# An arginine on Cas2 and the nanobody that faces it

An arginine projects from a β-strand of Cas2, a bacterial CRISPR-associated endoribonuclease, with acidic helices on one side and hydrophobic side chains on the other. This surface was the target for a nanobody, mutated here round by round. Every structure and outcome came from computer prediction, and nothing was measured at the bench.

Target sequence: MIFGGMRSMWILVMFDLPVDTPEAKAAYREFHDFLLDEGYLMLQYSVYARPCASEEVLDVHESRAEKRLPDDGQVRILKFTDSQYARMKTFYGKIRGPTEKAPDQLTFL

Starting nanobody: QVQLVESGGGLVQPGGRLRLSCAASGFTVSPQWMQWYRQSPGTERELVAAISLRTGIPDYGDSVKGRFTISRDNAKTTVYLEMNSLKPEDTATYYCSAVNPAGIYWGRGTQVTVSS

Modelled complex:
Amino acid sequence: MIFGGMRSMWILVMFDLPVDTPEAKAAYREFHDFLLDEGYLMLQYSVYARPCASEEVLDVHESRAEKRLPDDGQVRILKFTDSQYARMKTFYGKIRGPTEKAPDQLTFL
Amino acid sequence: QVQLVESGGGLVQPGGRLRLSCAASGFTVSPQWMQWYRQSPGTERELVAAISLRTGIPDYGDSVKGRFTISRDNAKTTVYLEMNSLKPEDTATYYCSAVNPAGIYWGRGTQVTVSS
């Protein structure tokens, strides 16, 4: 069941990869470049998210990310709604940045 | 201050065409995605189309694939929605959205009415 007026989803890829050798740093850079080339935006170091217009697009990007996982380290993949993304709180030190608001009809569930 | 200004809406007959524009300004951190949503009275908002400003890769909602085309103007932080083969079901307020790591930003919307 799709809830709310925003039917798009987000895929988020978070990782903790070794960077202690030249090979490890190269693998990190390759995964970073892959995610950017696929249209992910970097929220912060090692945290990338991509909007997906449909579940079909979401599934494609999940599959592509799974096929390109680095050999070492940890990768987590999370899927969530536009309304959940819009409710993300961002802080710079102790100062809270602007909070995005979902359209009114995205708040039912 | 961030502003998103939509234009190009109007009344059109079924099978007709319209072109929407959205100009974004006032960003300290440039947006990386721009998007079109739509909503009819009494219904839920839906994502219509999105485009990466970094790569040019577009995404489309299922209901508009093959009929709508999203594009960007690299110099102006502006996106367009070319709407072809319009149906009464496309009648809605169309909202522009821009996304950067700091958040999602919204325009005020432009009305598209497809009369049958």

Residues are numbered sequentially along each chain, without an antibody numbering scheme. In the starting model, the nanobody's CDR2 residue Asp59 formed a salt bridge with that arginine, Cas2's Arg50, while Trp33 of CDR1 lay against it. The nanobody's CDR3 reached the target's Trp10, Leu41 and Tyr85. Each round mutated the best design so far, called the parent sequence, and was compared with it.

## Round 1: Ala102→Tyr

With Ala102→Tyr in CDR3, the nanobody was expected to be a stronger binder. The alanine had made no lasting contact, whereas the tyrosine rested against Cas2's Thr90, probably because its ring spanned a gap that a methyl group could not. Although a salt bridge between framework Glu44 and the target's Arg7 disappeared, this variant became the parent sequence.

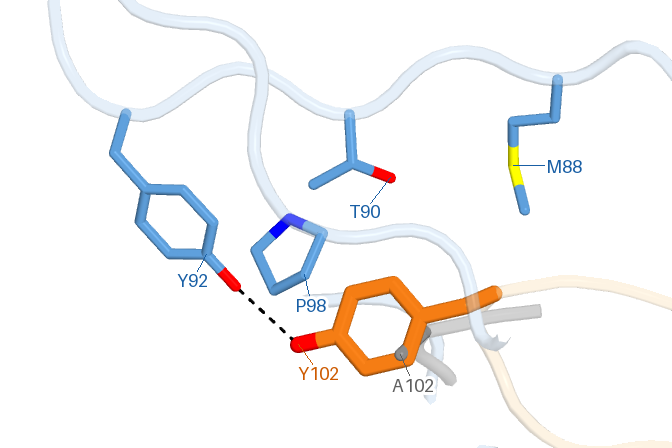
Ala102→Tyr near Cas2's Met88, Thr90 and Tyr92, with the old side chain gray, the new one orange and target residues blue. The close-ups each come from a single predicted structure, whose polar contacts are dashed; only those that persist from model to model count as bonds in the text.

## Round 2: Asp59→Trp

Asp59→Trp was expected to give a much weaker binder. The aspartate had paired with Cas2's Arg50 and touched its Ala53. Tryptophan is bulky and uncharged, so it probably sacrificed the salt bridge and crowded the site. The variant could not be placed reliably on the target.

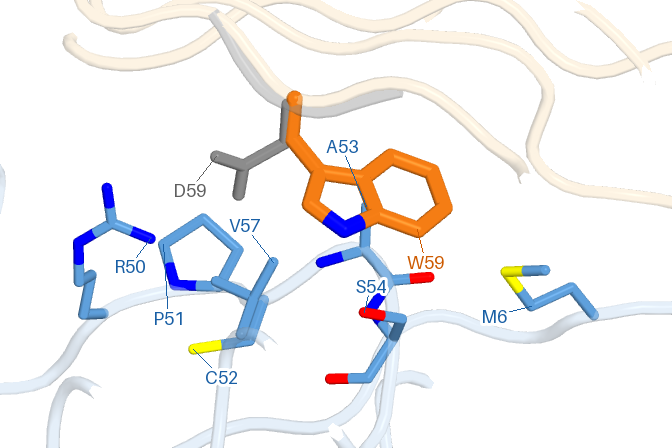
Asp59→Trp, overlaid on the parent pose, near Cas2's Arg50, Ala53 and Val57.

## Round 3: Asp59→Ala + Asn100→Leu + Tyr102→Ile + Tyr105→Ile

This combination was also expected to be a much weaker binder, and its position on Cas2 was uncertain. Alanine could not maintain the bridge to the target's Arg50, a plausible cause. However, CDR3 changed too, where Asn100 had made a backbone hydrogen bond to Cas2's Tyr85, Tyr102 had met its Thr90 and Tyr105 had grazed its Thr99.

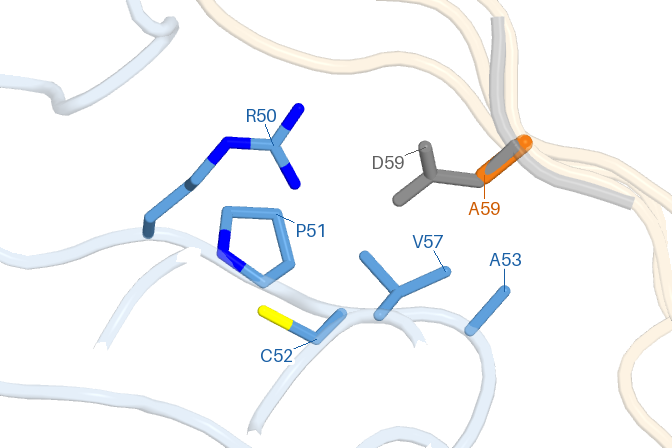
Asp59→Ala, overlaid on the parent pose, near Cas2's Arg50, Pro51 and Ala53.

## Round 4: Thr28→Val + Ser52→Thr + Asp59→Glu + Gly103→Leu

The expectation for these four mutations was a far weaker binder, with no dependable model of the complex. Thr28 had lacked steady contacts, while Ser52 and Gly103 had only brushed Cas2's Gly39 and Tyr85, respectively. Glutamate kept the charge at position 59, but its extra length may have misaligned the pairing with the target's Arg50. Added bulk at 52 or 103 could equally have been responsible.

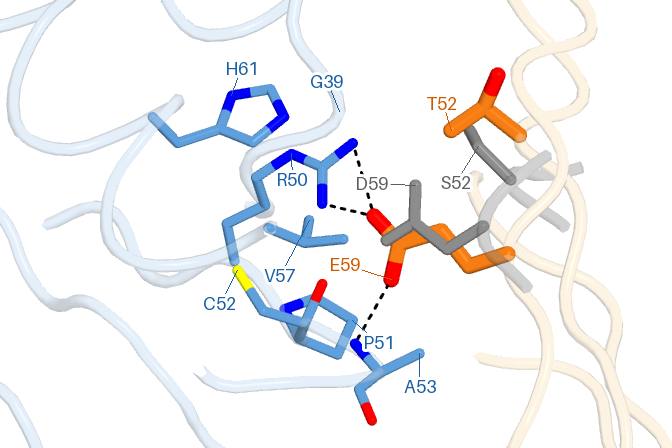
Asp59→Glu and Ser52→Thr near Cas2's Gly39, Arg50 and Ala53.

## Round 5: Phe27→Ile + Ser52→Ala + Ile57→Tyr + Tyr102→Asn

Together, these were expected to make a much weaker binder, and no convincing arrangement emerged. Phe27 and Ser52 had made little or no contact, but Ile57 had leaned on Cas2's Glu38 and Tyr102 on its Thr90. A larger ring at 57 or a small polar amide at 102 could have spoiled that packing, though neither was tested alone.

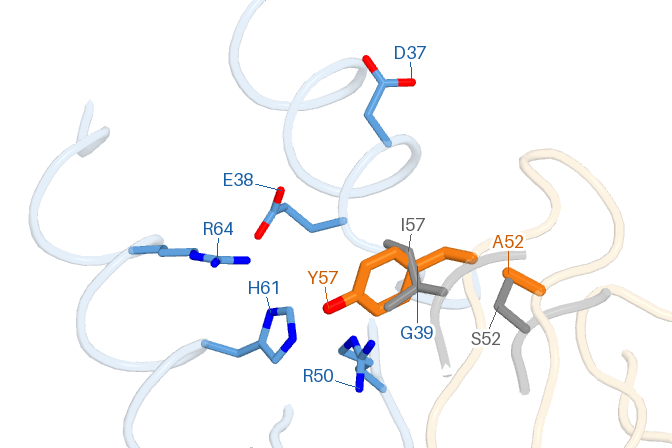
Ile57→Tyr and Ser52→Ala near Cas2's Asp37, Glu38 and Gly39.

## Round 6: Trp33→Tyr

Trp33→Tyr in CDR1 was expected to be a far weaker binder, without a well-defined place on the target. The tryptophan had covered Cas2's Gly39, Arg50 and Pro51 and hydrogen-bonded to the Gly39 backbone. Tyrosine is also aromatic, but its ring is smaller and its hydrogen-bond donor sits elsewhere, so it probably could not do both jobs.

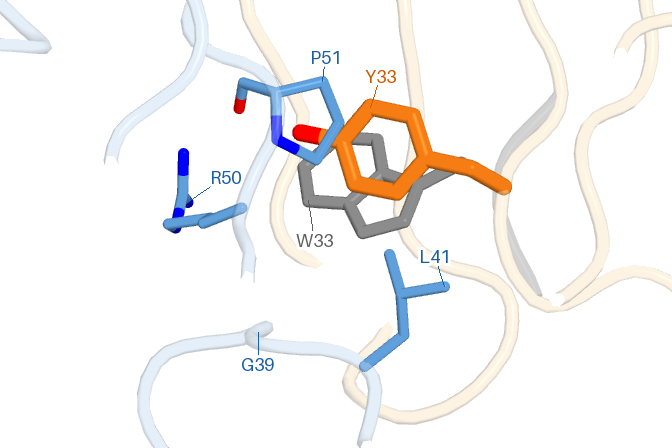
Trp33→Tyr, overlaid on the parent pose, near Cas2's Gly39, Arg50 and Pro51.

## Round 7: Thr28→Asn + Asp59→Tyr + Pro101→Tyr + Ile104→Trp

A much weaker binder was expected from this set, whose docking remained unresolved. In the parent sequence, Pro101 had sat against Cas2's Leu41 and Leu43, and Ile104 against its Tyr85 and Ala86, while Thr28 had no stable partner. Large rings may have overfilled the CDR3 sites, but losing Asp59 and its salt bridge offered another explanation.

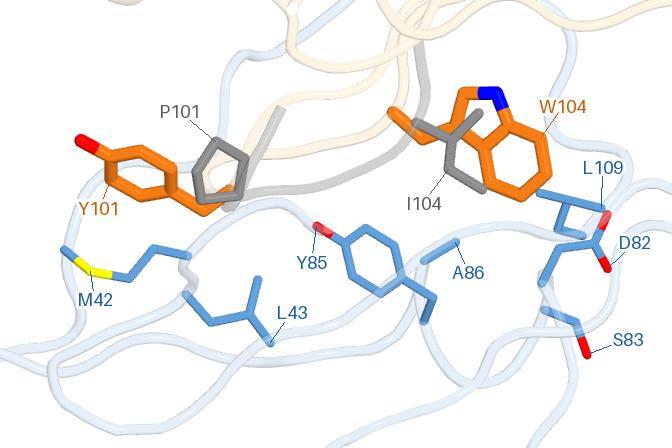
Pro101→Tyr and Ile104→Trp, overlaid on the parent pose, near Cas2's Leu43, Tyr85 and Ala86.

## Round 8: Val29→Ile + Ser30→Arg + Tyr102→Ile + Ile104→Met

This variant was expected to be about as strong a binder as the parent sequence, which was retained. Ile29 gained a backbone hydrogen bond to Cas2's Glu100, and position 30 still had no steady contact. Ile102 only skimmed the target's Thr90 and nearby residues. Met104 kept contact with Cas2's Ala86 and met its Trp10 and Asp82 in place of Tyr85. Small gains and losses may have cancelled out.

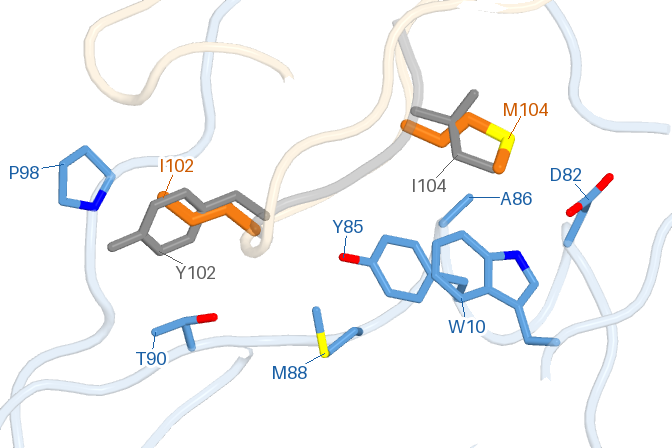
Ile104→Met and Tyr102→Ile near Cas2's Trp10, Asp82, Ala86 and Thr90.

## Round 9: Ile57→Val

Ile57→Val in CDR2 was expected to yield a much weaker binder, and the complex could no longer be modelled with confidence. Valine is just one carbon smaller and may have fallen short of Cas2's Glu38, which the isoleucine had touched. That contact alone hardly explains so large an effect.

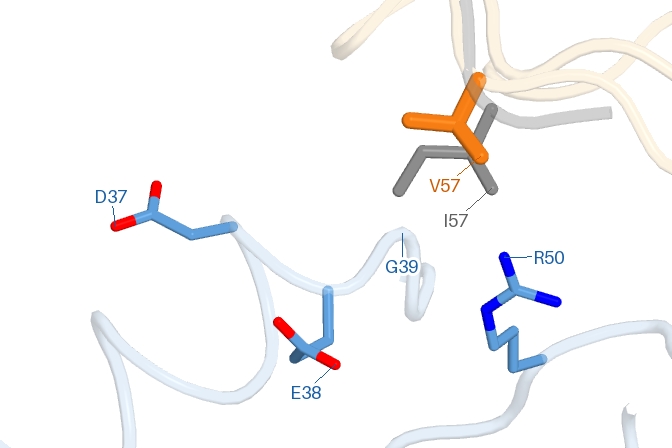
Ile57→Val near Cas2's Asp37, Glu38 and Gly39.

## Round 10: Asp59→Arg

With Asp59→Arg, the nanobody was expected to be a far weaker binder and found no reliable orientation. The mutation put a positive charge where a negative one had faced Cas2's Arg50, presumably turning attraction into repulsion. Like tryptophan, arginine was also much larger than the aspartate that had fitted beside the target's Ala53.

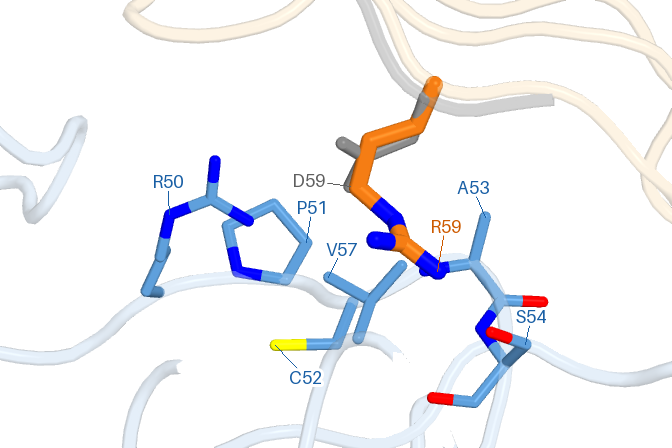
Asp59→Arg, overlaid on the parent pose, near Cas2's Arg50, Ala53 and Val57.

## Round 11: Pro101→Val

Pro101→Val in CDR3 was expected to produce a stronger binder and was carried forward. Valine met the same hydrophobic partners as proline, Cas2's Leu41 and Leu43. The new contacts arose elsewhere: the nanobody's Val2 formed a backbone-to-backbone hydrogen bond with the target's Lys101, while its Phe27 touched the target's Glu100 and its Thr28 hydrogen-bonded to that glutamate. Releasing proline's backbone constraint may have let the nanobody settle differently.

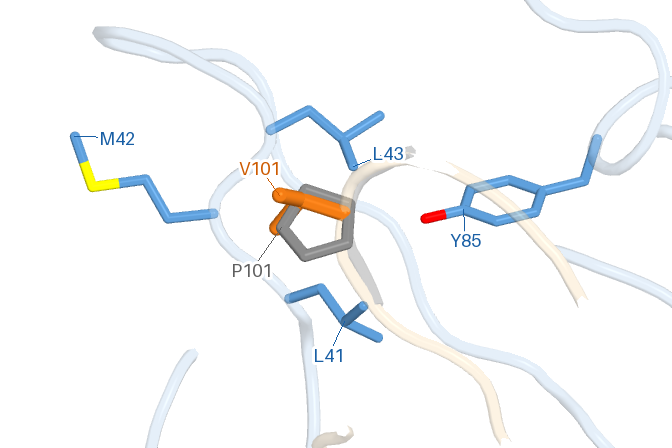
Pro101→Val near Cas2's Leu41, Leu43 and Tyr85.

## Round 12: Gln32→Met

A much weaker binder was expected from Gln32→Met in CDR1, and its placement was doubtful. Glutamine had rested on Cas2's Leu41, seemingly a good partner for methionine. The contacts did not explain the result, though the polar tip of glutamine may have suited the local loop or its exposure to water.

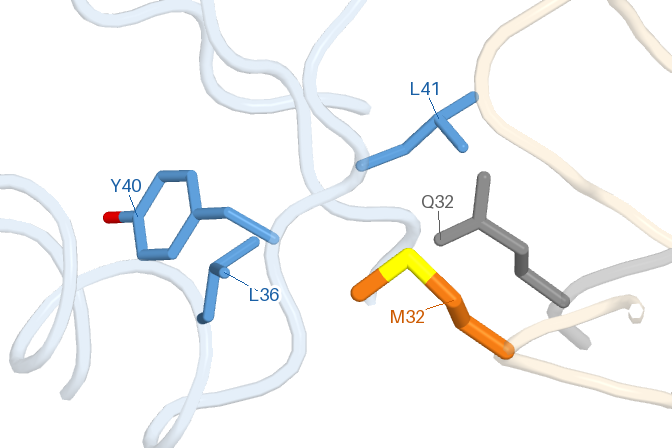
Gln32→Met near Cas2's Leu36, Tyr40 and Leu41.

## Round 13: Gln32→Glu + Asn100→Asp + Ile104→Met + Tyr105→Lys

This combination was expected to be a stronger binder and became the parent sequence. Glu32, shaped much like glutamine, stayed against Cas2's Leu41. Asp100 preserved the backbone hydrogen bond to the target's Tyr85 but lost asparagine's bond to the target's Glu100. Met104 kept Cas2's Tyr85 and Ala86 as partners while leaving its Asp82.

Lys105 made no lasting contact, whereas the tyrosine had touched Cas2's Glu100 and hydrogen-bonded to its backbone. The nanobody's Val2 and Phe27 also withdrew from that stretch, while its Arg54 gained a hydrogen bond to the backbone of the target's Tyr40. The fit around CDR2 may have improved, but no single mutation could be credited.

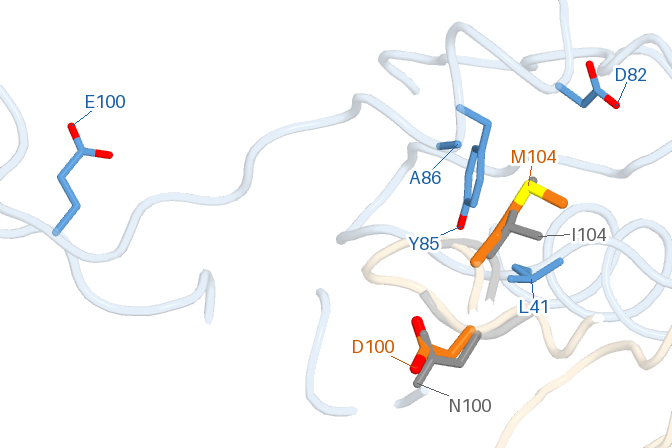
Ile104→Met and Asn100→Asp near Cas2's Tyr85, Ala86 and Glu100.

## Round 14: Arg54→Val + Asp59→Trp + Val99→Tyr + Asp100→Phe

These mutations were expected to leave a far weaker binder, with no trustworthy binding geometry. Valine could not reproduce Arg54's hydrogen bonds to the backbone of Cas2's Leu36 and Tyr40. Aromatic rings replaced Val99, which had nestled against the target's Trp10 and Tyr85, and neighboring Asp100. Given round 2, Asp59→Trp might have been enough by itself.

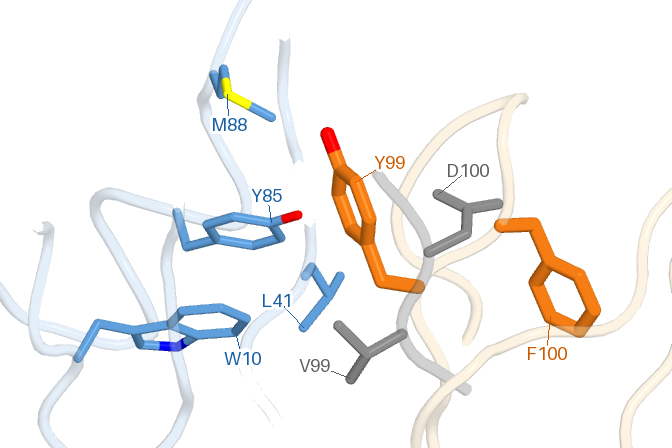
Val99→Tyr and Asp100→Phe, overlaid on the parent pose, near Cas2's Trp10, Leu41 and Tyr85.

## Round 15: Trp33→Tyr

Repeated in the newer parent sequence, Trp33→Tyr was again expected to be a much weaker binder, and its docking was again uncertain. By now the tryptophan touched Cas2's Leu41 as well as Gly39, Arg50 and Pro51. The mutations accumulated elsewhere apparently could not compensate for losing its broad ring and hydrogen bond.

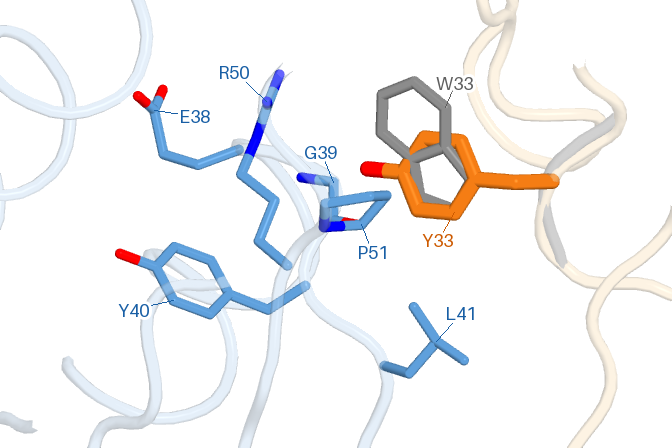
Trp33→Tyr, overlaid on the parent pose, near Cas2's Gly39, Leu41, Arg50 and Pro51.

## Round 16: Met104→Gly

Met104→Gly gave a nanobody expected to be a far weaker binder, with no settled position on Cas2. Methionine, like isoleucine before it, had supplied a nonpolar surface against the target's Tyr85 and Ala86. Glycine has no side chain to offer there and may also have made CDR3 too flexible.

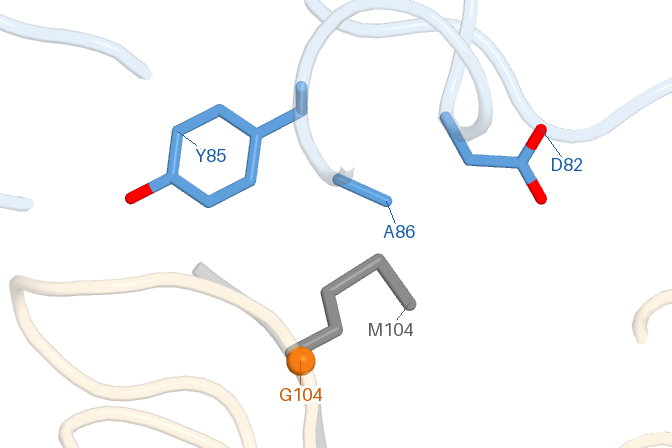
Met104→Gly, overlaid on the parent pose, near Cas2's Asp82, Tyr85 and Ala86.

## Round 17: Glu32→Lys + Asp100→Ser + Tyr102→Gly + Gly103→His

The expected result of this set was a much weaker binder, for which no credible complex emerged. It reversed the charge beside Cas2's Leu41 and changed the residue whose backbone had bonded to the target's Tyr85. It also removed Tyr102, which by then both touched Cas2's Thr90 and hydrogen-bonded to its Tyr92, and added a ring where Gly103 had passed close to the target's Tyr85 and Met88. Any of these could have contributed.

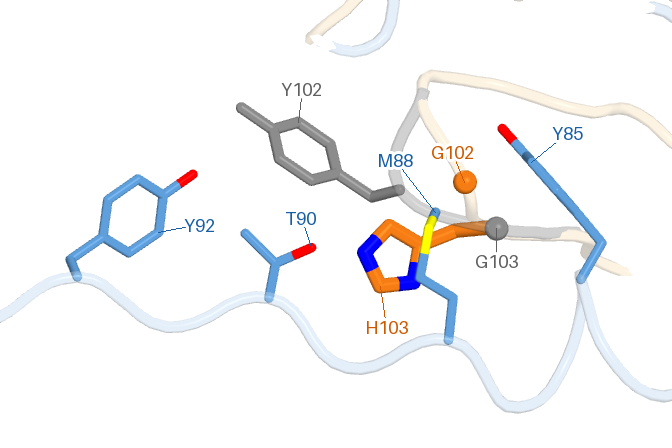
Tyr102→Gly and Gly103→His, overlaid on the parent pose, near Cas2's Tyr85, Met88, Thr90 and Tyr92.

## Round 18: Tyr102→Thr

Tyr102→Thr was expected to be a weaker binder. Threonine merely grazed Cas2's Met88, giving up the contact with its Thr90 and the hydrogen bond to its Tyr92. The nanobody's Trp33 also lost touch with the target's Leu41. Although threonine has a hydroxyl group, it probably lacked the reach of tyrosine.

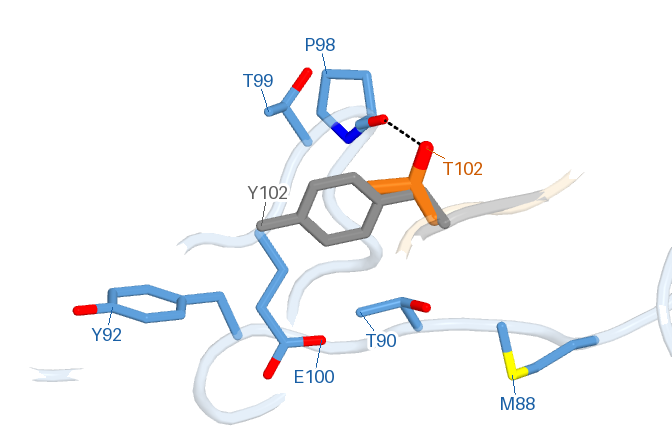
Tyr102→Thr near Cas2's Met88, Thr90 and Tyr92.

## The resulting nanobody

The best design was the one from round 13, carrying Gln32→Glu + Asn100→Asp + Pro101→Val + Ala102→Tyr + Ile104→Met + Tyr105→Lys. It was expected to be a much stronger binder than the starting nanobody, and its interface was modelled with confidence.

Final sequence: QVQLVESGGGLVQPGGRLRLSCAASGFTVSPEWMQWYRQSPGTERELVAAISLRTGIPDYGDSVKGRFTISRDNAKTTVYLEMNSLKPEDTATYYCSAVDVYGMKWGRGTQVTVSS

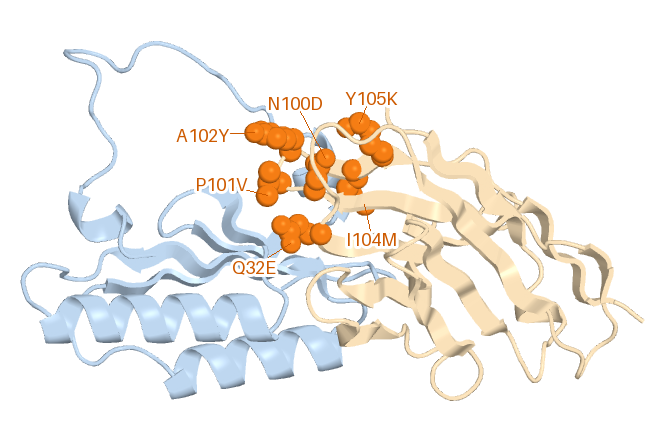
The final complex, with Cas2 pale blue, the nanobody pale orange and side chains that differ from the start as orange spheres.

## What Cas2 wants from a binder

Around Cas2's Arg50, the predictions favored keeping the nanobody's Asp59 for its salt bridge and Trp33 for its broad ring and hydrogen bond to the target's Gly39. They also favored Ile57 against Cas2's Glu38 and glutamine or glutamate at position 32 beside its Leu41. The nanobody's Arg54 contributed hydrogen bonds to the target backbone, though it was never mutated alone.

In CDR3, the models preferred valine at 101 against Cas2's Leu41 and Leu43, and a medium-sized nonpolar residue, methionine or isoleucine, at 104 against its Tyr85 and Ala86. Tyrosine at 102 reached the target's Thr90 and Tyr92 and was favored over alanine or threonine.

The predictions argued against replacing the nanobody's Asp59, stripping the side chain from position 104, or assuming that a modest swap at 32, 33 or 57 would be harmless. Variants with several new bulky residues also fared poorly, but they lost Asp59 as well, so the cost of bulk itself remained uncertain.